# Designing a minibinder for a YdhG-like protein

The target was a YdhG-like domain-containing protein from Microbacterium.

Target sequence: MTPDAVAVYLDGVPEPTRTALSELCRIIAGSDRRVRGEIKWNAPSFTIDDHFATTGLVKDGDIRLVLHTGARRRGEKRTLVIDDPDGLLEWKDADRAVAVFRSAEDVRAHEEALRAILSEWIAQTQRLTS

Starting minibinder: SARNLSPAEKRAYRAEIRRLLGRETLSDAEVRRLISLMVALLDDDKRAELENAARVASPQNIFKALKSEAHRSFHEQIFEPND

This is the structural model for those sequences.
Amino acid sequence: MTPDAVAVYLDGVPEPTRTALSELCRIIAGSDRRVRGEIKWNAPSFTIDDHFATTGLVKDGDIRLVLHTGARRRGEKRTLVIDDPDGLLEWKDADRAVAVFRSAEDVRAHEEALRAILSEWIAQTQRLTS
Amino acid sequence: SARNLSPAEKRAYRAEIRRLLGRETLSDAEVRRLISLMVALLDDDKRAELENAARVASPQNIFKALKSEAHRSFHEQIFEPND
């Protein structure tokens, strides 16, 4: 079995950041059976048709999730409409939003809300299943 | 943009890029400044690649990636130019 690049990357991350980032990556990867993870710019990045989620570090153990629509430019810009009852997202553009988590506990506390956000994001940004 | 820079300005940009890359740590603002200096000197393809990274990846992840062997071609383009 060939090791998954995200899993290999996470093994090299020091605690407590490793556990927090691992929980976040697990939630993203589990949001849809089609999700694949790879490492881009020294960070886990997730894709189905286009990359839509990039994780990263902030300061002192905080971790960041950027939801986006990938690198490919498109003729049509879409405004995404995502229910966000916990207020997890800070919108930077019509199709790009950022969430910051302070710990693994913080990620787990918002797991259901995050799964719902990811499901809606994927439905609006990736090809529909047949 | 790179097309507006004199040779002296390009040399000053390279010196500052070298100084920042030589640091063990940078603040997020310092990384953003590093990226800004680099995009001014890079060709269209590498500039687009780094600008996209800046939109989606954290500054600290970008800094670590820029110091790695995987991104040596960025350094070569900046420090070993054809002009």
């Amino acid at each position: 079995m060939t090791p998954d690049a995200v899993a290999v990357y996470l093994d090299g991350v020091p605690e407590p950041t490793r556990t927090a980032l691992s929980e976040l990556c697990r939630i993203i990867a589990g949001s849809d059976r089609r999700v694949r993870g790879e490492i881009k710019w020294n960070a886990p990045s997730f894709t189905i048709d286009d990359h839509f989620a990039t994780t990263g570090l902030v300061k002192d153990g905080d971790i960041r999730l950027v939801l986006h629509t990938g690198a490919r430019r498109r003729g049509e810009k879409r405004t995404l409409v995502i229910d966000d009852p916990d207020g997890l997202l800070e919108w930077k553009d019509a199709d790009r939003a950022v969430a910051v988590f302070r710990s693994a506990e913080d990620v787990r506390a918002h797991e259901e809300a995050l799964r719902a956000i990811l499901s809606e994001w994927i439905a609006q940004t990736q090809r529909l299943t047949s | 943009s790179a097309r507006n820079l004199s040779p002296a300005e390009k040399r000053a940009y390279r010196a500052e890029i070298r100084r920042l890359l030589g640091r063990e740590t940078l603040s997020d603002a310092e990384v953003r400044r590093l990226i800004s200096l680099m995009v001014a000197l890079l060709d269209d393809d590498k500039r687009a690649e780094l600008e996209n990274a800046a939109r989606v990846a954290s500054p600290q992840n970008i800094f670590k990636a820029l110091k790695s062997e995987a991104h040596r071609s960025f350094h070569e383009q900046i420090f070993e130019p054809n002009d």

All structures and effects described here were predicted by computation and assessed at the binding interface, not measured.

## Helices 3 and 4 beside the target's W41

The first variant changed the binder's E to Y at position 49, in helix 3, and I to L at position 62, in helix 4. E49 had only grazed the target's W41, while I62 rested against it. The binder with both edits was predicted to fall far short of the starting design, which remained the best design so far. It had no reliable placement on the target, and neither edit could be blamed individually.

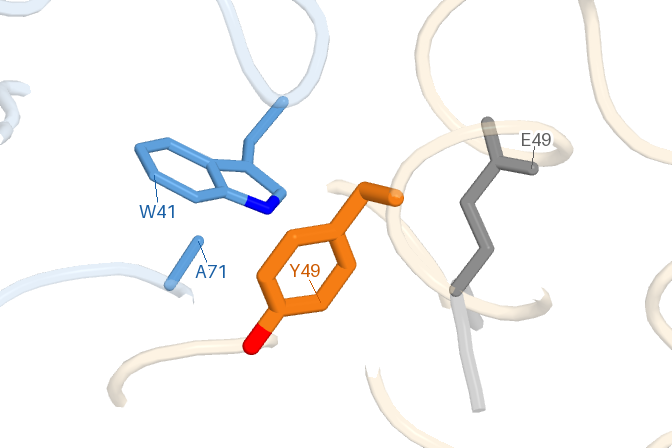
E to Y at binder position 49, near the target's W41 and A71, with the old side chain in gray, the new one in orange and target residues in blue. The close-ups each come from a single predicted structure, whose polar contacts are dashed; the text follows the consensus of the predictions, so the two can differ.

The next edit was L to Y at position 66, in helix 4, where the leucine lay against the target's W41. Edited this way, the binder was expected to bind far less strongly, and the edit was dropped. No dependable complex emerged. Tyrosine is larger, more rigid and more polar than leucine, and probably fitted poorly beside the tryptophan ring.

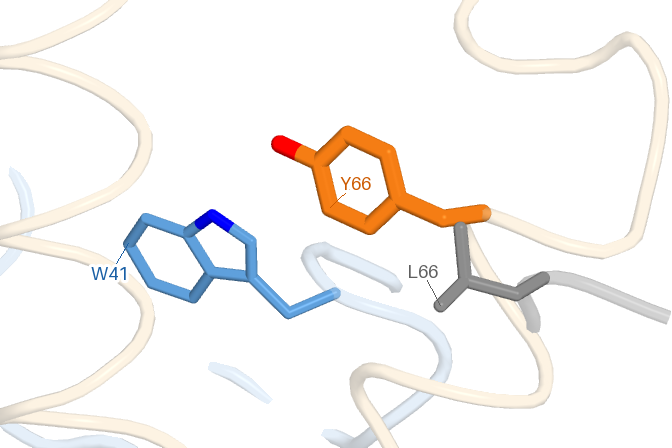
L to Y at binder position 66, with the target's W41.

Another variant paired E to R at position 49 with R to M at position 55, both in helix 3. E49 had brushed the target's W41, and R55 had made a backbone hydrogen bond with the target's R96. The pair was a heavy predicted loss for binding and was discarded. Its position on the target was uncertain. Reversing the charge at 49 near the target's K40 may have been unfavorable, but the two edits were not separated.

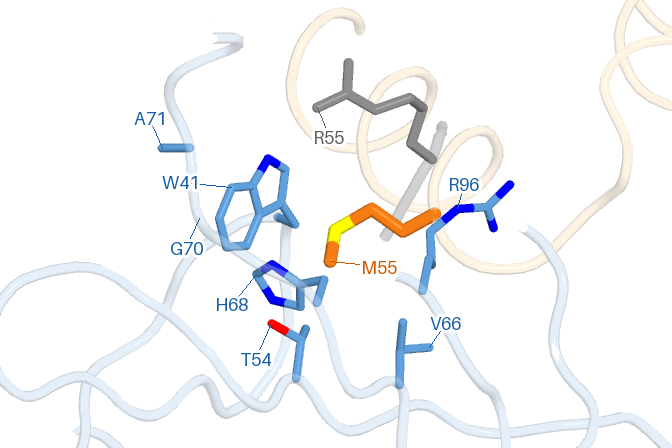
R to M at binder position 55, with target residues including H68, A71 and R96.

A to I at position 53 altered a helix 3 residue whose methyl group touched the target's W41. This variant was predicted to underperform the best design so far by a wide margin and was not kept. It found no convincing binding arrangement, suggesting that a space suited to alanine could not easily take a larger, branched side chain.

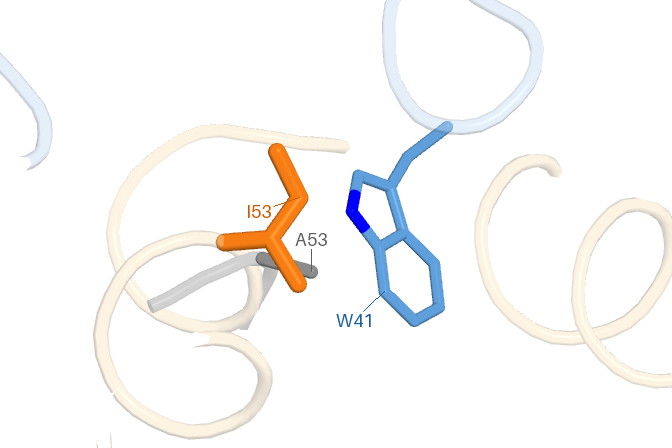
A to I at binder position 53, with the target's W41.

A to E at position 53 was then combined with R to K at position 55, changing the residues that met the target's W41 and R96, respectively. With these edits, binding was expected to be much weaker, so both were dropped. The complex could not be modelled with confidence. Glutamate would have brought bulk and charge to a nonpolar contact, although the lysine may also have contributed.

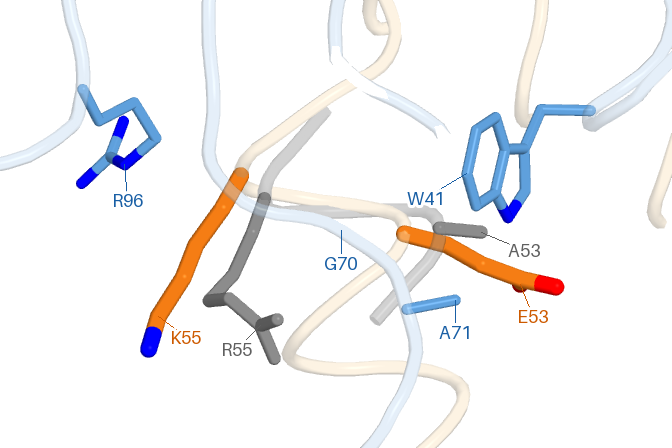
R to K at binder position 55 and A to E at position 53, with target residues including W41 and R96.

## Nonpolar contacts with the target's A71 and W41

One variant introduced N to V at position 52, in helix 3, and I to V at position 62. N52 had touched the target's A71, and I62 its W41. The combination counted as a predicted loss and was set aside. V52 reached the target's G70 as well as A71, V62 still met W41, and the binder's E49 gained a salt bridge to the target's K40. However, the binder's R55, A57 and S58 lost backbone-mediated hydrogen bonds to the target's R96, R64 and L57, respectively. These losses may have outweighed the gains.

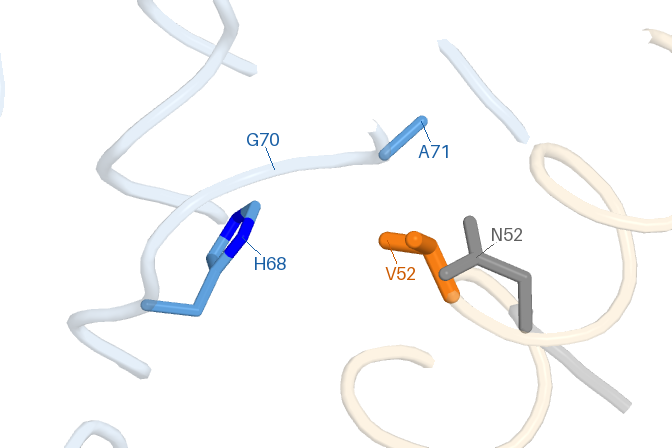
N to V at binder position 52, with the target's H68, G70 and A71.

A to L at position 65 changed a helix 4 alanine that sat against the target's W41. The resulting binder was predicted to perform far below the best design so far and was rejected. No trustworthy placement was found, possibly because leucine needed more room than the tryptophan left.

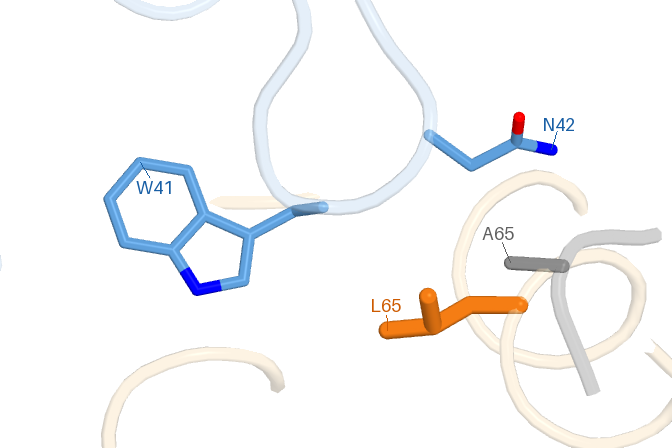
A to L at binder position 65, with the target's W41 and N42.

The same contact with W41 was edited by A to M at position 65. This binder was expected to bind less strongly, and the alanine stayed. M65 did touch W41, but the interface rearranged. The binder's V56 and A57 came against W41 while its L50 lost contact. Its A57 and N61 also lost interactions with the target's R64 and N42, and its R32 approached the like-charged R64. Flexible methionine was perhaps easier to accommodate than leucine, yet both appeared too large.

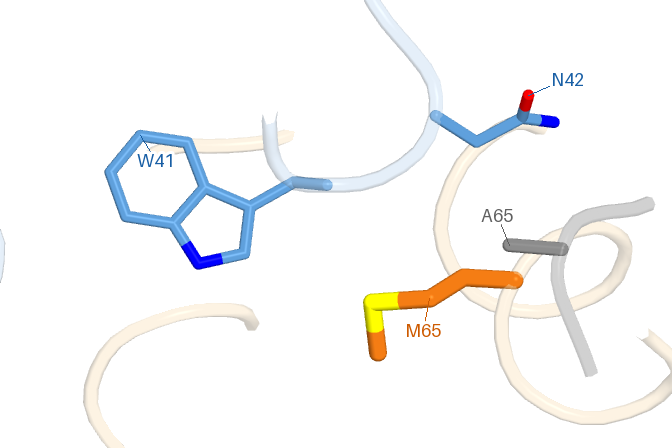
A to M at binder position 65, with the target's W41 and N42.

A to V at position 53 revisited the helix 3 alanine touching the target's W41. The edit came out as a loss for predicted binding and was not retained. V53 kept the contact, but the binder's A57 and S58 lost their hydrogen bonds, and its N61 left the target's A43. Even this modest added bulk probably shifted the binder, though the penalty was milder than with isoleucine.

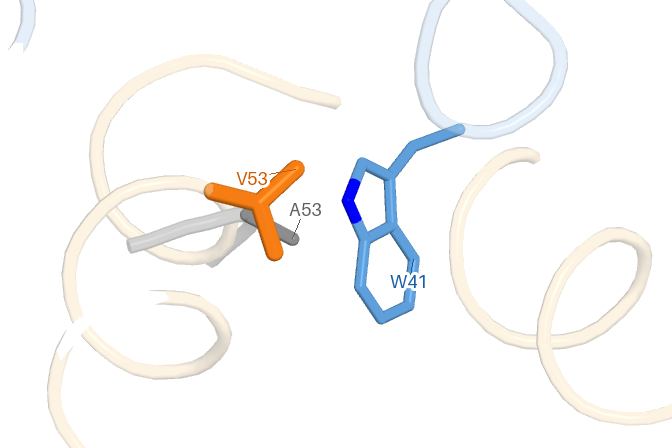
A to V at binder position 53, with the target's W41.

L to I at position 50 altered another helix 3 residue resting on the target's W41. The variant was predicted to roughly match the best design so far and did not replace it. I50 preserved the contact, suggesting that this position accepted different branching at the same size and hydrophobicity.

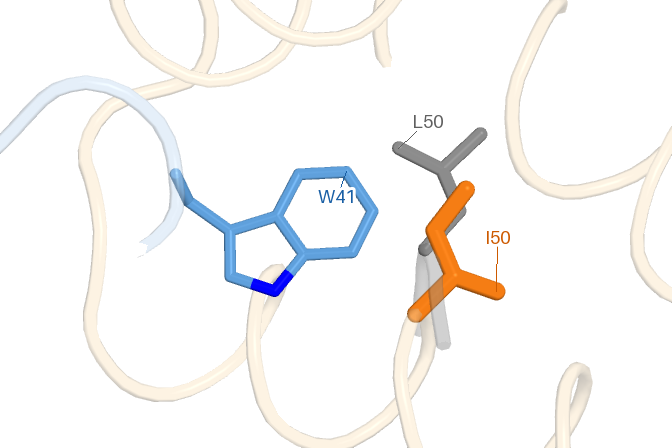
L to I at binder position 50, with the target's W41.

L to K at position 66 replaced the helix 4 leucine lying against the target's W41. With lysine there, the binder was expected to bind much more weakly, and the edit was discarded. The model gave no reliable complex. Together with the tyrosine result, this suggested that the position needed a wholly nonpolar side chain of about leucine's size.

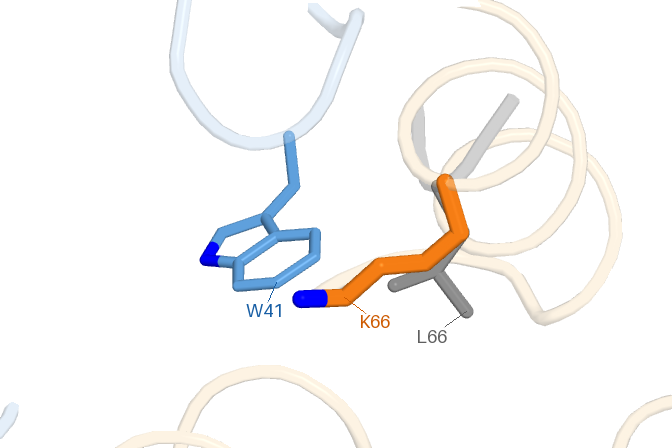
L to K at binder position 66, with the variant laid onto the earlier design's pose beside the target's W41.

## The target's N42 and the neighboring strands

The next edit was N to D at position 61, in helix 4. N61 had hydrogen-bonded to the target's Y9 and to the backbone of its N42 and L57, while touching N42 and A43. The edit was a predicted win for binding, and this variant became the best design so far. D61 lay against N42 and hydrogen-bonded to it, but gave up the other contacts, and the binder's A57 and S58 lost their hydrogen bonds too. A carboxylate is a good acceptor for an asparagine amide, which may have helped, but the contacts alone did not explain the gain.

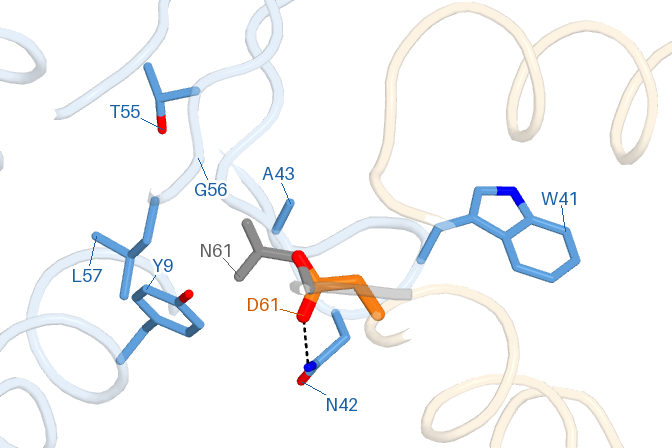
N to D at binder position 61, with target residues including Y9, N42, A43 and L57.

With D61 carried forward, A to G at position 54 changed a helix 3 residue that had no persistent contact with the target. This binder was predicted to perform about as well as the best design so far, and the edit was not adopted. G54 made no lasting contact either. Glycine tends to destabilize helices, but no cost was apparent at this interface.

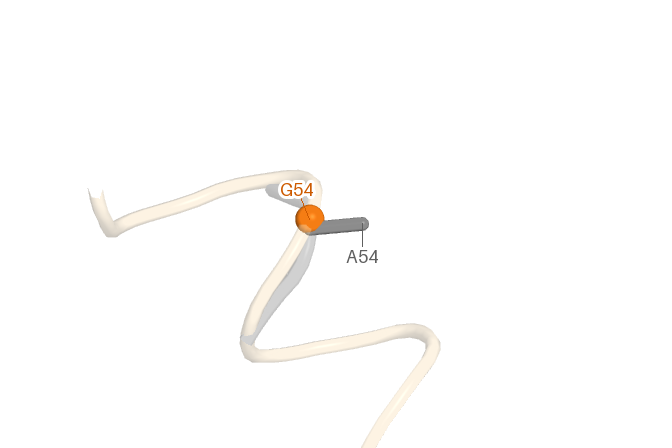
A to G at binder position 54, with no target residue close enough to be drawn.

Another variant combined V to T at position 56, in helix 3, with K to S at position 64, in helix 4. V56 had nestled against the target's T54, V66 and H68, and K64 against its N42. So edited, the binder was expected to bind about as strongly, and neither edit was kept. T56, similar in shape to valine, retained those contacts and made a backbone hydrogen bond with the target's R64. The binder's N52 gained a hydrogen bond to the backbone of the target's G70, while S64 only skimmed N42. Small gains and losses may have cancelled.

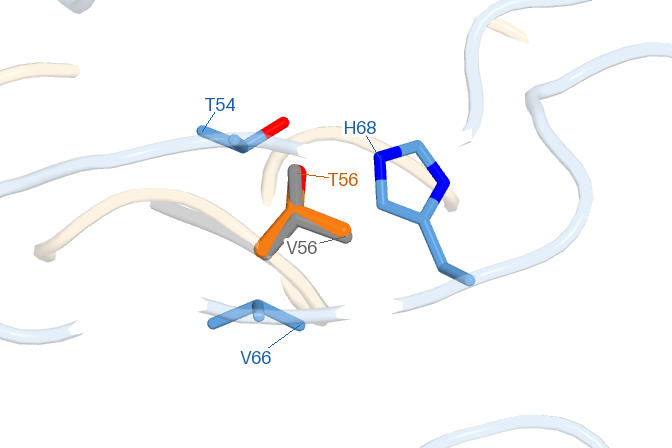
V to T at binder position 56, with the target's T54, V66 and H68.

A to I at position 53 was next paired with D to S at position 61. A53 had touched the target's W41, and D61 had hydrogen-bonded to its N42. The pair amounted to a predicted loss and was dropped. This time I53 was placed against W41, S61 hydrogen-bonded to the backbone of W41 and N42, and the binder's E49 gained a hydrogen bond to W41. The result agreed with the earlier penalties for enlarging position 53, but losing the aspartate may also have mattered.

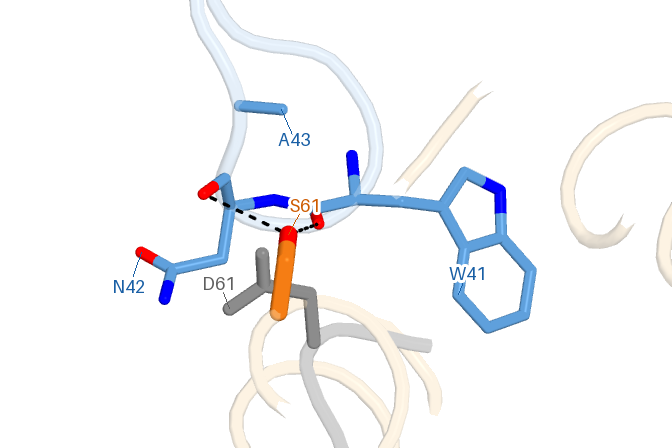
D to S at binder position 61, with the target's W41, N42 and A43.

## The rim of the W41 pocket

F to N at position 74 changed a helix 5 residue whose ring lay against the target's W41. The variant was predicted to fall far behind the best design so far and was rejected. N74 made no sustained contact with the target, and the binder's H71, in the preceding loop, also lost touch with W41. The phenylalanine probably both covered the tryptophan and helped hold that loop in place, which a small polar amide could not do.

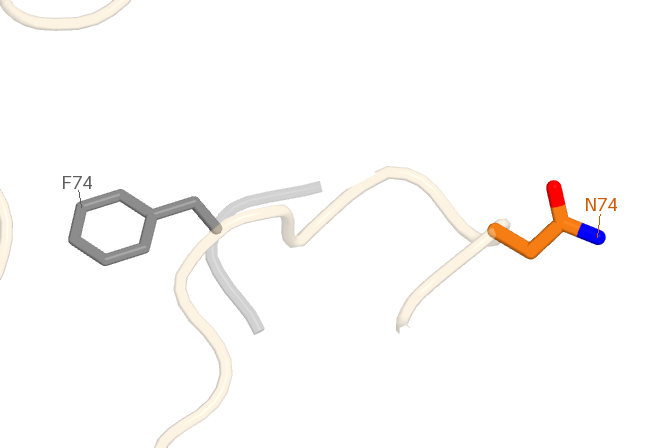
F to N at binder position 74, with the old binder laid onto the new pose and no target residue close enough to be drawn.

G to A at position 22, in helix 1, was combined with E to D at position 49. G22 had no regular contact with the target, and E49 only lightly touched its K40, W41 and A71. With these edits, the binder was expected to bind more strongly, and both were carried forward in a new best design so far. A22 remained out of contact. D49 formed a salt bridge with K40, and both rested against W41 and hydrogen-bonded to it. The shorter side chain plausibly held its carboxylate between the lysine's amino group and the indole NH. Alanine may also have steadied helix 1, however, and neither edit was tested alone.

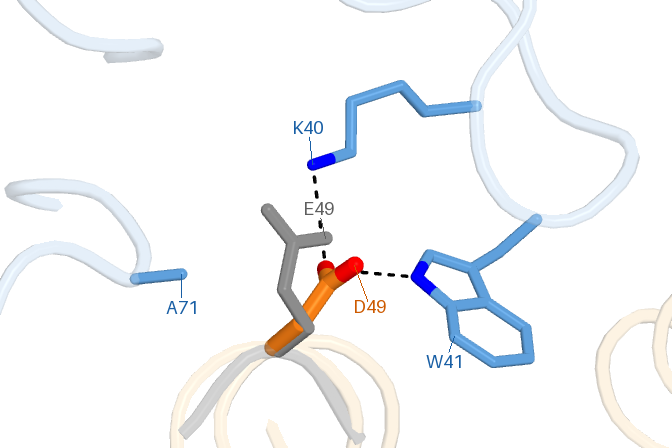
E to D at binder position 49, with the target's K40, W41 and A71.

I to V at position 62 was then made by itself, at a residue lying against the target's W41. The edit was about neutral for predicted binding, and isoleucine was retained. V62 still touched W41, so the extra carbon seemed dispensable. This hinted that the earlier loss with V52 and V62 owed more to position 52, although the surrounding design had since changed.

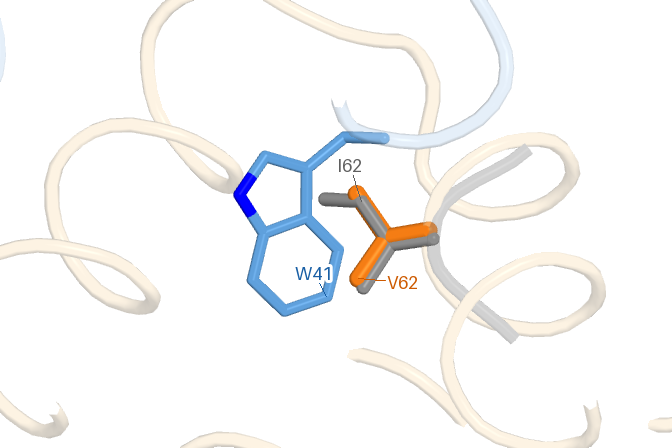
I to V at binder position 62, with the target's W41.

## The resulting design and the target's preferences

The best design overall carried G to A at position 22, E to D at position 49 and N to D at position 61. It was predicted to bind far better than the starting design, with a confidently modelled interface.

Final sequence: SARNLSPAEKRAYRAEIRRLLARETLSDAEVRRLISLMVALLDDDKRADLENAARVASPQDIFKALKSEAHRSFHEQIFEPND

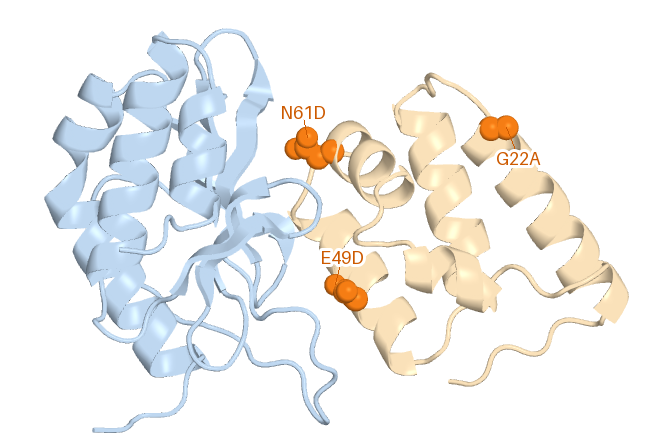
The whole final complex, with the target in pale blue, the binder in pale orange and side chains that differ from the start as orange spheres.

Above all, the predictions favored a snug, largely nonpolar pocket around the target's W41, lined by the binder's L50, A53, I62, A65, L66, H71 and F74. Positions 53 and 65 did best as alanine, 66 as leucine and 74 as phenylalanine. There was some latitude at 50, which accepted isoleucine, and at 62, which accepted valine.

At the pocket's edge, the predictions favored short acidic side chains: D61 facing the target's N42 and, with less direct evidence, D49 facing its K40 and W41. A second patch set the binder's V56 against the target's T54, V66 and H68, where threonine also appeared to fit, with the binder's N52 beside the target's G70 and A71.

The predictions argued against added bulk at 53 or 65, tyrosine or lysine at 66, and a small polar replacement for the ring at 74. Variants with tyrosine or arginine at 49, or with R55 replaced, also fared very poorly, though each carried a second edit.